# Nanobody substitutions against acylphosphatase

Target, acylphosphatase: MFIYFPFRFSSLLLVLFTLSMGSLKLLSTEFEVYGIVQGVFFRKYTQQEATRLGLKGWCMNTQAGTVKGVLEGDANKVADMKTWLQTKGSPQSRIDKTEFKNEKEIQKLTFDDFKIKR

Starting nanobody, numbered sequentially along the chain: DVQLVESGGGLVQPGGSLRLSCAASGRTLSSYSTGWFRQAPGKAREFVVAISRGGITYDAVSLEGRFTISRDNAKNTVYLQINSLRPEDTAVYYCASRSPSGDDDEDDPSKYRYWGQGTLVTVSS

Predicted complex (target, then binder):
Amino acid sequence: MFIYFPFRFSSLLLVLFTLSMGSLKLLSTEFEVYGIVQGVFFRKYTQQEATRLGLKGWCMNTQAGTVKGVLEGDANKVADMKTWLQTKGSPQSRIDKTEFKNEKEIQKLTFDDFKIKR
Amino acid sequence: DVQLVESGGGLVQPGGSLRLSCAASGRTLSSYSTGWFRQAPGKAREFVVAISRGGITYDAVSLEGRFTISRDNAKNTVYLQINSLRPEDTAVYYCASRSPSGDDDEDDPSKYRYWGQGTLVTVSS
């Protein structure tokens, strides 16, 4: 199978995103969402979507006008949630950018639900 | 000081639509968050949908987008549009009002100070 893009960079992305054993591992990642994301129920819709995907963690408003938090769960569902945090958000939000950091494999969940923190 | 009066309830067929009204007196609803709640016989009061002071809306996901809130500031009235009615939507529907907050807790009935008397919606099969 030939890839017309520089597939060597795609292989690097696969190493950064998935383990050799496939999609049944748990990931943890931190996130921060920039834009019009406060006063538009962004945290509430984030909680709903994370819960729908079976993800755990938390989110909160920051003094800088962003929403930050942590996601834990199945690697494939974390990937779905990352896309949601980059492209969709709450109906009346505007996402300017979303940052992810400290992504790591975990052996067990450290949260038992997804909460909105103050 | 705030009085809320719901109207528009009645008997409807499954798959039908209904619009409820919540007329306010004593205060301007555009200065408050307004929510719709419902209570079926023998059940706890359940959140349906809310509108913030700024006009931003939030609905219960379990209701699959069938319930839409709107506000007419000139009439000091909040509406609930109910579409694709199902027998399980049979309940007394309450309008409620509260001071705005930044806590995203418009789904918590304990945060609402003012409540209407309710209007009955019956969906017969």

All structures and binding effects described here come from computation, and none has been measured in a laboratory.

## CDR2 and the surface around target Phe41

The first candidate is S52G, which removes the side chain of a CDR2 serine that has no stable contact with the target. The resulting complex is likely no tighter or looser than that of the reference, meaning the best design so far, here the starting nanobody. Gly52 makes no stable contact either, so there seems little to gain or lose. Ser52 stays.

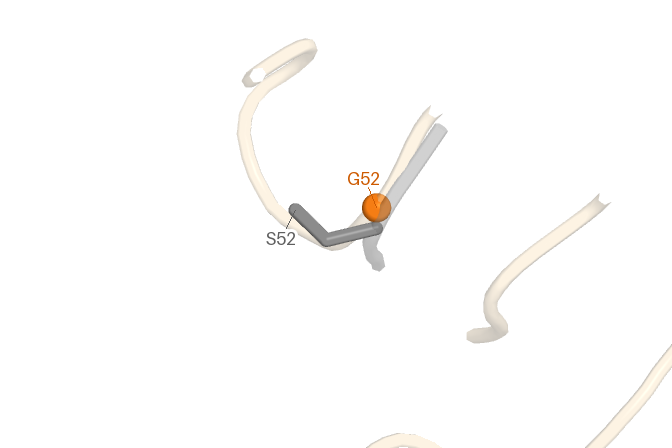
S52G, with no target residue near enough to draw; close-ups show the old side chain in gray, the new one in orange and target residues in blue. Each close-up shows one of several predicted models, with close polar atoms joined by dashes; a bond that most other predictions lack is treated as absent in the text.

Y58W enlarges the CDR2 tyrosine that lies against target Phe41, Lys44, Tyr45 and Gln48 and hydrogen bonds to Gln48. The predicted effect is unfavorable for binding. The candidate cannot be placed on the target with confidence, so its contacts are unknown. The larger indole may suit this site less well than a phenol, and Tyr58 is kept.

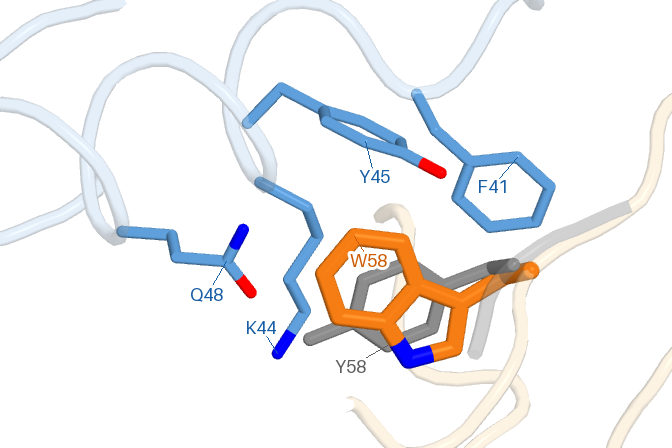
Y58W beside target Phe41, Lys44, Tyr45 and Gln48.

I56S puts a small polar residue in place of the CDR2 isoleucine that touches target Val40, Phe41 and Gln92. Its computed effect on binding is positive. Ser56 still rests on Val40 and Phe41 and adds a hydrogen bond to the backbone of target Gly39. In CDR3, Asp103 gains hydrogen bonds to the backbone of target Gly39 and Val40, while binder Asp104 loses its packing on Phe41. A small hydroxyl side chain probably suits this loop's exposed backbone better than a branched hydrocarbon does. The I56S design becomes the reference.

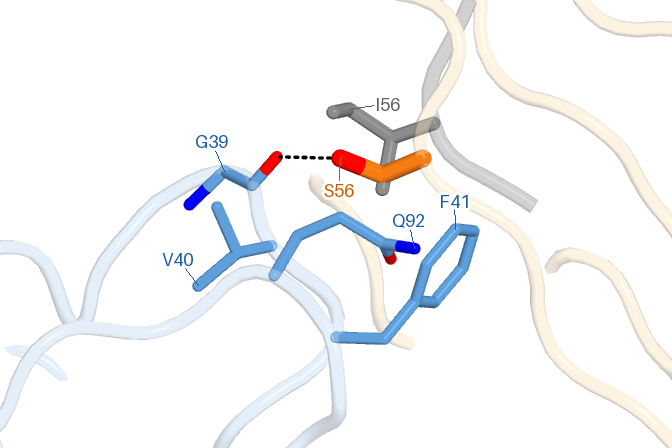
I56S with target Gly39, Val40, Phe41 and Gln92.

## CDR3 and CDR2 along target Gly39 to Gln48

D103T+D107E changes two acidic CDR3 residues. Asp103 hydrogen bonds to the backbone of target Gly39, Val40 and Phe41, packs against Gly39 and Phe41, and forms a salt bridge with Arg43. Binder Asp107 pairs with target Lys44. If these substitutions were made, binding would probably be severely compromised. No reliable pose emerges. Threonine removes a charge from a site rich in backbone NH groups, and glutamate lengthens the partner of Lys44, but their effects cannot be separated. Neither is kept.

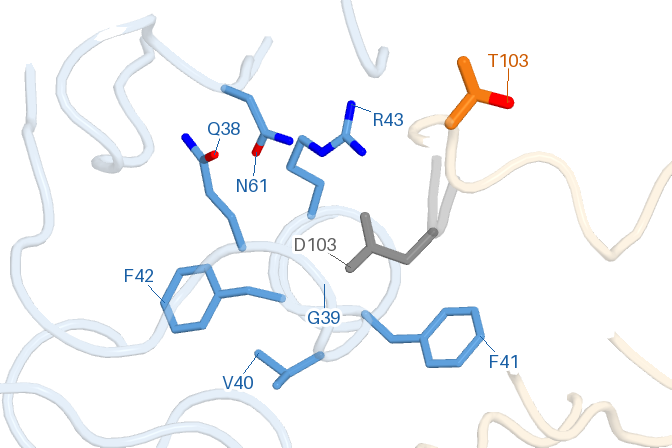
D103T laid onto the reference pose, near target Gly39, Val40, Phe41 and Arg43.

T57I+Y58I places two isoleucines in CDR2. Thr57 hydrogen bonds through its backbone to target Gln92, while Tyr58 packs on target Phe41, Lys44 and Tyr45 and bonds to Gln48. In a word, the prediction is worse. Ile57 only grazes Phe41, Tyr45 and Gln92, and Ile58 keeps just Phe41 and Lys44. Binder Asp59 and Val61 also lose their contacts with target Tyr45 and Gln48, respectively. CDR3 gives up its bond to target Gly39 and gains other contacts, including a salt bridge with target Arg118. The pair seems to loosen CDR2's hold on the target helix, and is dropped.

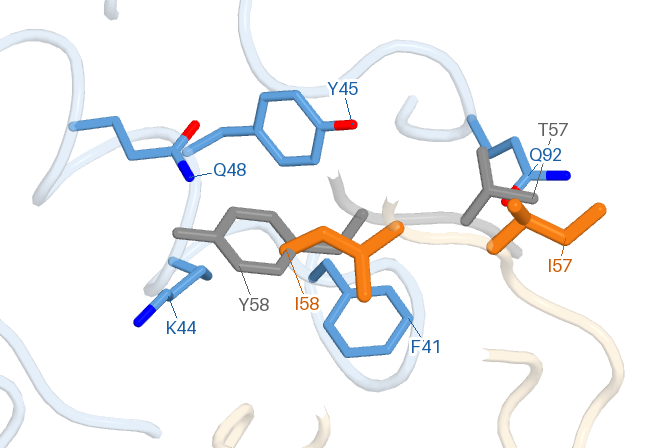
T57I+Y58I with target Phe41, Lys44, Tyr45, Gln48 and Gln92.

Y58W is now tried alongside Ser56, replacing the tyrosine that contacts target Phe41, Lys44, Tyr45 and Gln48. The complex is likely looser than with the reference. Trp58 touches all the same residues and still hydrogen bonds to Gln48, so the contacts do not explain the decline. Tyr58 stays.

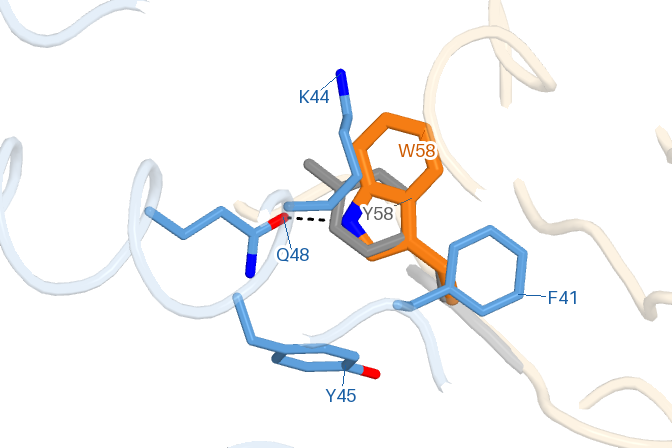
Y58W among target Phe41, Lys44, Tyr45 and Gln48.

S56T+D103Y alters both binder residues that bond to the backbone of target Gly39. Ser56 also touches target Val40 and Phe41, and Asp103 also bonds to their backbone and pairs with Arg43. The modelled effect is strongly unfavorable for binding, and the candidate's placement is too uncertain to read contacts from. An added methyl at 56 may crowd the loop, and tyrosine at 103 removes a carboxylate beside Arg43. Either or both could matter, and the reference is unchanged.

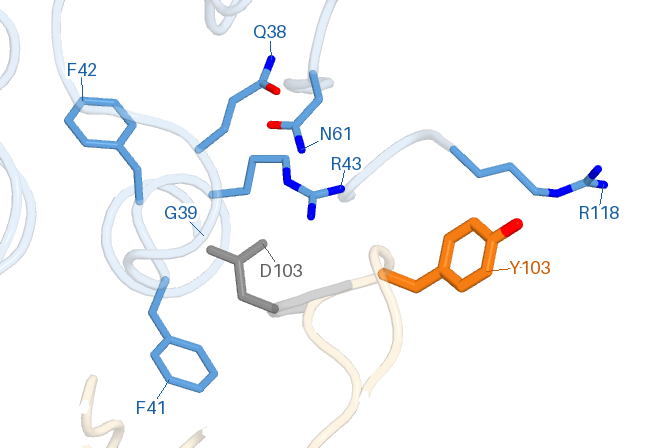
D103Y laid onto the reference pose, near target Gly39, Phe41, Arg43, Asn61 and Arg118.

Y58R swaps the ring that sits against target Phe41, Lys44, Tyr45 and Gln48 for a flexible, positively charged side chain. The predicted effect on binding is strongly negative. No dependable bound structure results. Arginine would plausibly lose aromatic packing while bringing a like charge close to target Lys44. Tyr58 is retained.

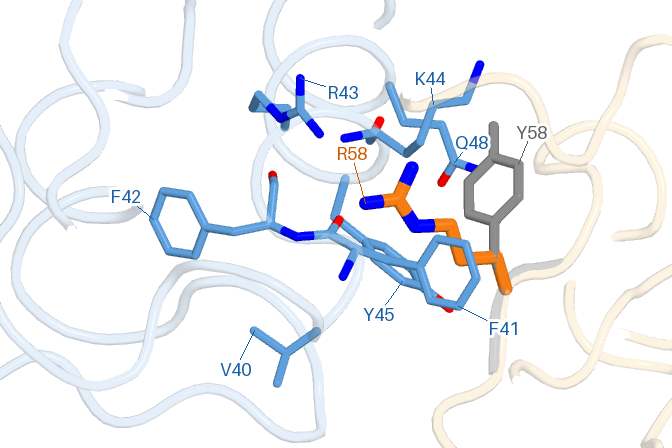
Y58R laid onto the reference pose, near target Phe41, Lys44, Tyr45 and Gln48.

## CDR1 and the loops facing target Phe41 and Arg43

S33I introduces a branched hydrophobic side chain at a CDR1 serine with no lasting target contact. With this substitution, binding would probably be badly weakened. The model finds no convincing pose, and no lost side-chain contact accounts for that. One possibility is that isoleucine disturbs the packing of the nanobody's own loops. Ser33 stays.

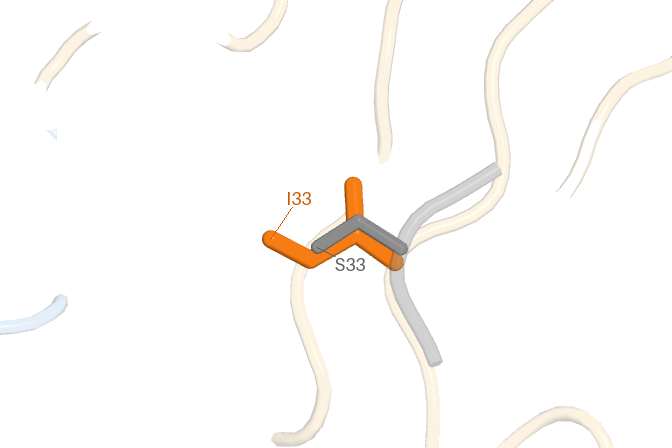
S33I, with no target residue close enough to be drawn.

D103Y+D104E changes adjacent CDR3 aspartates. Asp103 bonds to the target backbone from Gly39 to Phe41, Asp104 packs against target Arg43 and Ile116, and both form salt bridges with Arg43. Summed up in a word, the computed result is better. Tyr103 lies against target Lys117 and Arg118. Glu104 keeps the salt bridge with Arg43, packs on Phe41 and Arg43, and hydrogen bonds to the backbone of Phe41, Arg43 and Lys44.

The longer glutamate appears to take over the job of binding backbone, at the start of the target helix, where free NH groups welcome a carboxylate. That could explain why losing Asp103 is tolerated here but not in the earlier pairs, although neither substitution is tested alone. Both enter the reference, joining I56S.

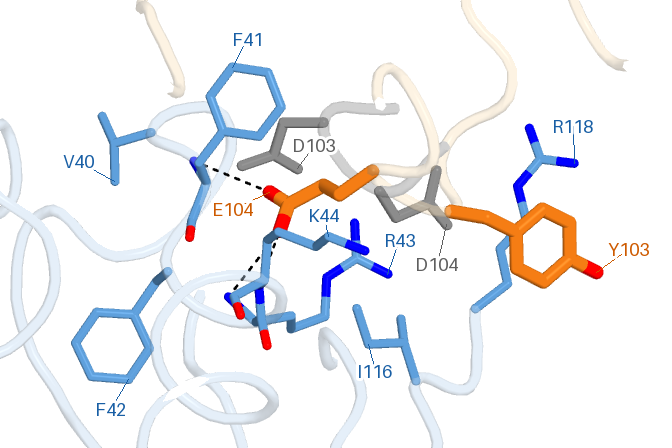
D103Y+D104E with target Val40, Phe41, Arg43, Lys44, Ile116 and Arg118.

S33I+Y58W combines a change at CDR1 Ser33, which has no steady target contact, with one at Tyr58, which touches target Phe41, Lys44, Tyr45 and Gln48. The complex is likely much looser than with the reference, and its geometry cannot be predicted reliably. Each substitution was unfavorable alone on an earlier reference, so both may contribute. The pair is set aside.

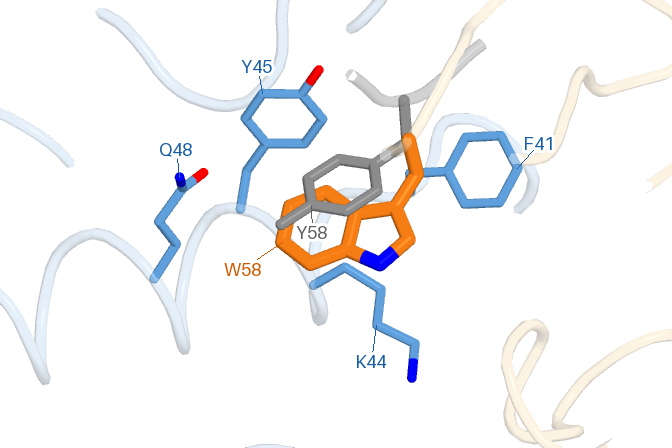
Y58W, from S33I+Y58W, with target Phe41, Lys44, Tyr45 and Gln48.

S56V replaces the CDR2 serine that now hydrogen bonds to target Gln92 as well as the Gly39 backbone, and packs on Phe41. The expected effect is unfavorable for binding. Val56 touches target Val40 and Phe41 but makes neither hydrogen bond, and binder Thr57 loses its backbone bond to Gln92. Together with the isoleucine originally here, this suggests that hydrophobic contact is a poor trade for a small hydroxyl. Ser56 is kept.

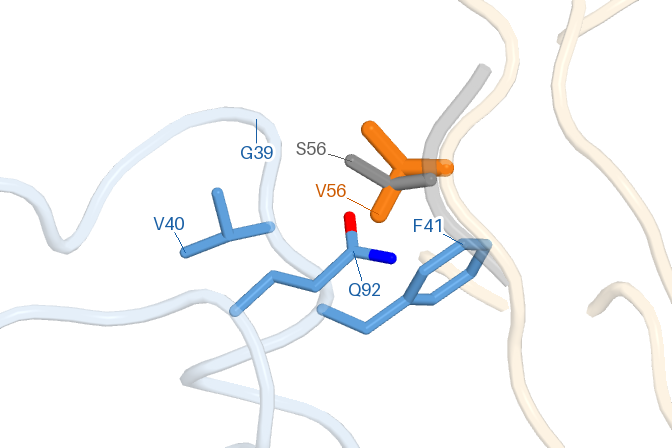
S56V with target Gly39, Val40, Phe41 and Gln92.

Y58W is next tested alone with Tyr103 and Glu104 in place. Tyr58 still packs on target Phe41, Lys44 and Tyr45 and bonds to Gln48. The computed effect on binding is sharply negative. There is no trustworthy pose to inspect, but the altered CDR3 does not seem to make tryptophan any more acceptable. The reference stands.

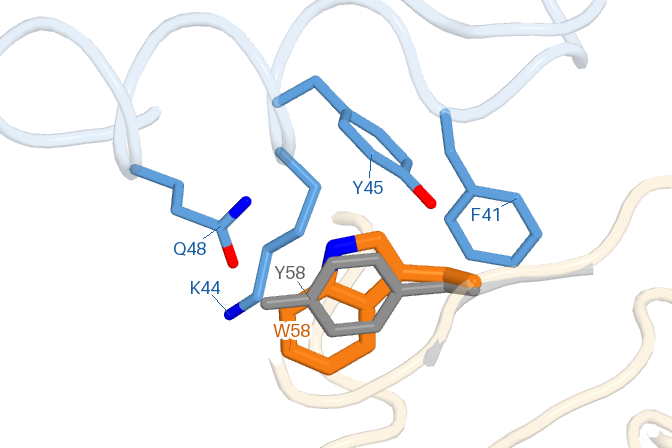
Y58W next to target Phe41, Lys44, Tyr45 and Gln48.

## The target's C-terminus, CDR1 and CDR2

G102Y adds an aromatic side chain to a CDR3 glycine whose only contact is a backbone hydrogen bond to target Arg43. If G102Y were made, binding would probably be improved. Tyr102 preserves that bond, packs against target Arg43, Asn61, Lys117 and Arg118, and hydrogen bonds to the backbone of Asn61 and Lys117. It appears to fill space that glycine left empty. Tyrosine suits such surroundings, since its ring can lie along long basic side chains while its hydroxyl finds polar partners. G102Y is carried into the reference.

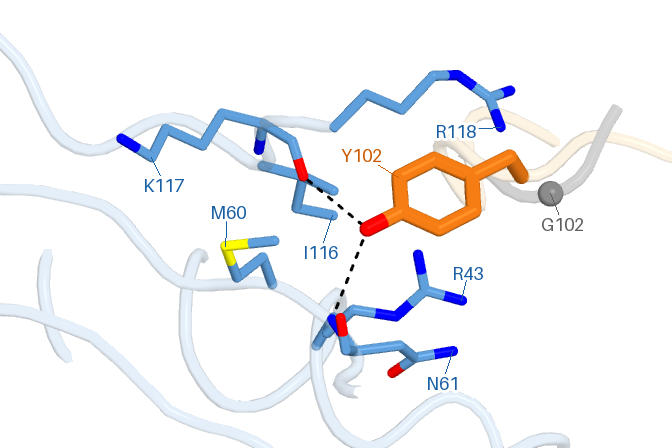
G102Y with target Arg43, Met60, Asn61, Ile116, Lys117 and Arg118.

S31R puts a long, charged side chain at a CDR1 serine that makes no stable contact with the target. The one-word prediction is neutral. Arg31 finds no steady partner either, so the position probably lies outside the interface. Ser31 stays.

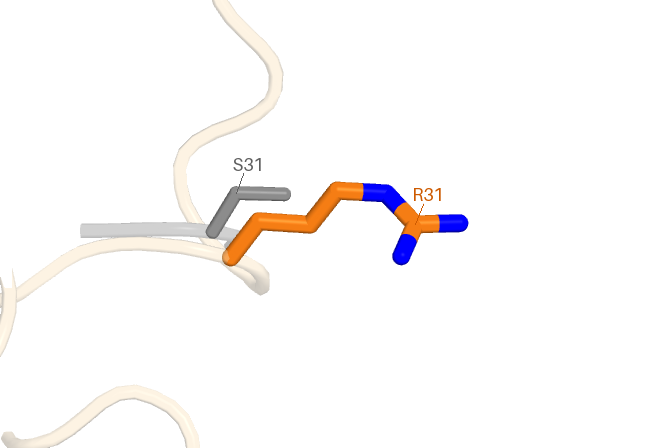
S31R, with no target residue within drawing range.

T57I alone changes the CDR2 threonine whose backbone bonds to target Gln92. The complex is likely about as tight as with the reference. Ile57 keeps that bond, which needs no particular side chain, though binder Ser56 loses its own bond to Gln92. This points to Y58I as the likelier problem in T57I+Y58I, with the caveat that the reference has since changed. Thr57 is retained.

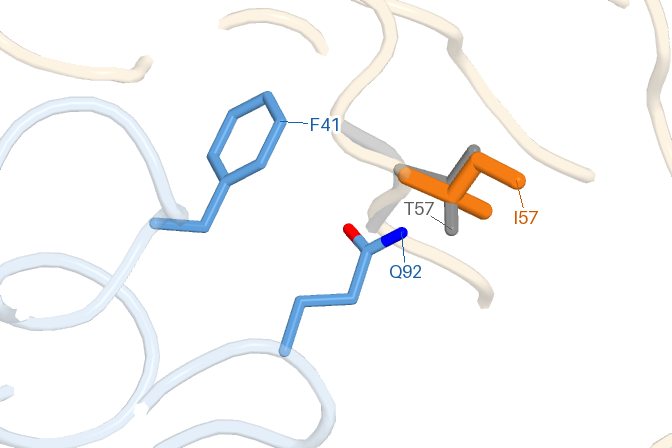
T57I beside target Phe41 and Gln92.

Y58W is tried on the reference containing Tyr102, where Tyr58 again contacts target Phe41, Lys44, Tyr45 and Gln48. The predicted effect is highly unfavorable for binding. Trp58 is modelled against the same residues with the Gln48 hydrogen bond intact, so the contacts leave this large drop unexplained. Similar contacts evidently need not mean similar predicted binding. Tyr58 stays.

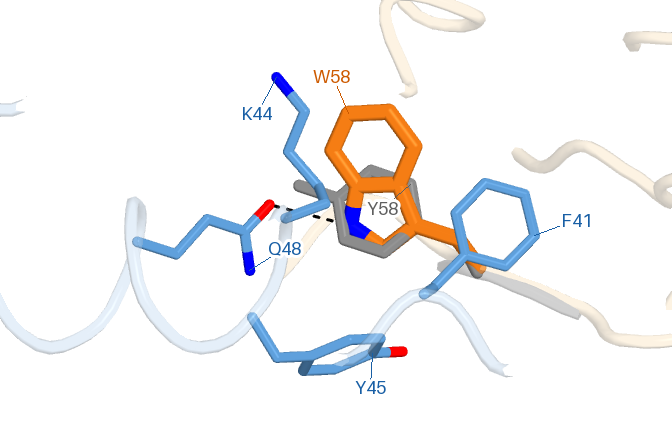
Y58W against target Phe41, Lys44, Tyr45 and Gln48.

## The whole interface

The best design overall carries I56S+G102Y+D103Y+D104E: DVQLVESGGGLVQPGGSLRLSCAASGRTLSSYSTGWFRQAPGKAREFVVAISRGGSTYDAVSLEGRFTISRDNAKNTVYLQINSLRPEDTAVYYCASRSPSYYEDEDDPSKYRYWGQGTLVTVSS

It is predicted to bind far better than the starting nanobody, with moderate confidence in the modelled interface.

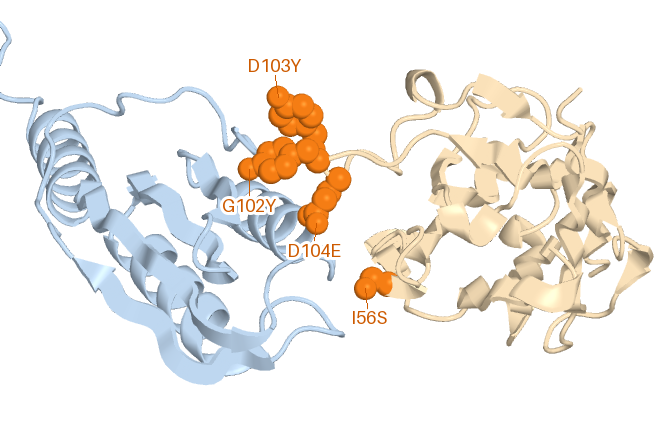
The final complex, with the target in pale blue, the binder in pale orange and the side chains that differ from the start as orange spheres.

The predictions favor a binder that surrounds target Phe41 and satisfies the exposed backbone nearby. In CDR2, that means a small hydroxyl side chain at 56, bonding to target Gly39 and Gln92, and tyrosine at 58, lying against Phe41, Lys44 and Tyr45 and bonding to Gln48. Binder Asp59 and Val61 extend this patch along the helix, and Ser52 also touches Phe41 in the final model, though their importance is not established. Position 57 contributes through its backbone and accepts threonine or isoleucine.

In CDR3, the predictions favor acids facing the target's basic residues: Glu104 at target Arg43 and the adjacent backbone, and Asp107 at target Lys44. Binder Glu106 adds packing on Phe41. Tyrosine at 102 reaches target Asn61 and the C-terminal Lys117 and Arg118. Tyr103, which ends up against target Ile116, is supported only in combination with Glu104.

The predictions argue against tryptophan, arginine and probably isoleucine at binder position 58, branched hydrophobic residues at 56, and isoleucine at 33. They also caution against removing Asp103 unless another acid can reach the target backbone around Phe41. The substitutions tried at 31 and 52 bring no predicted gain.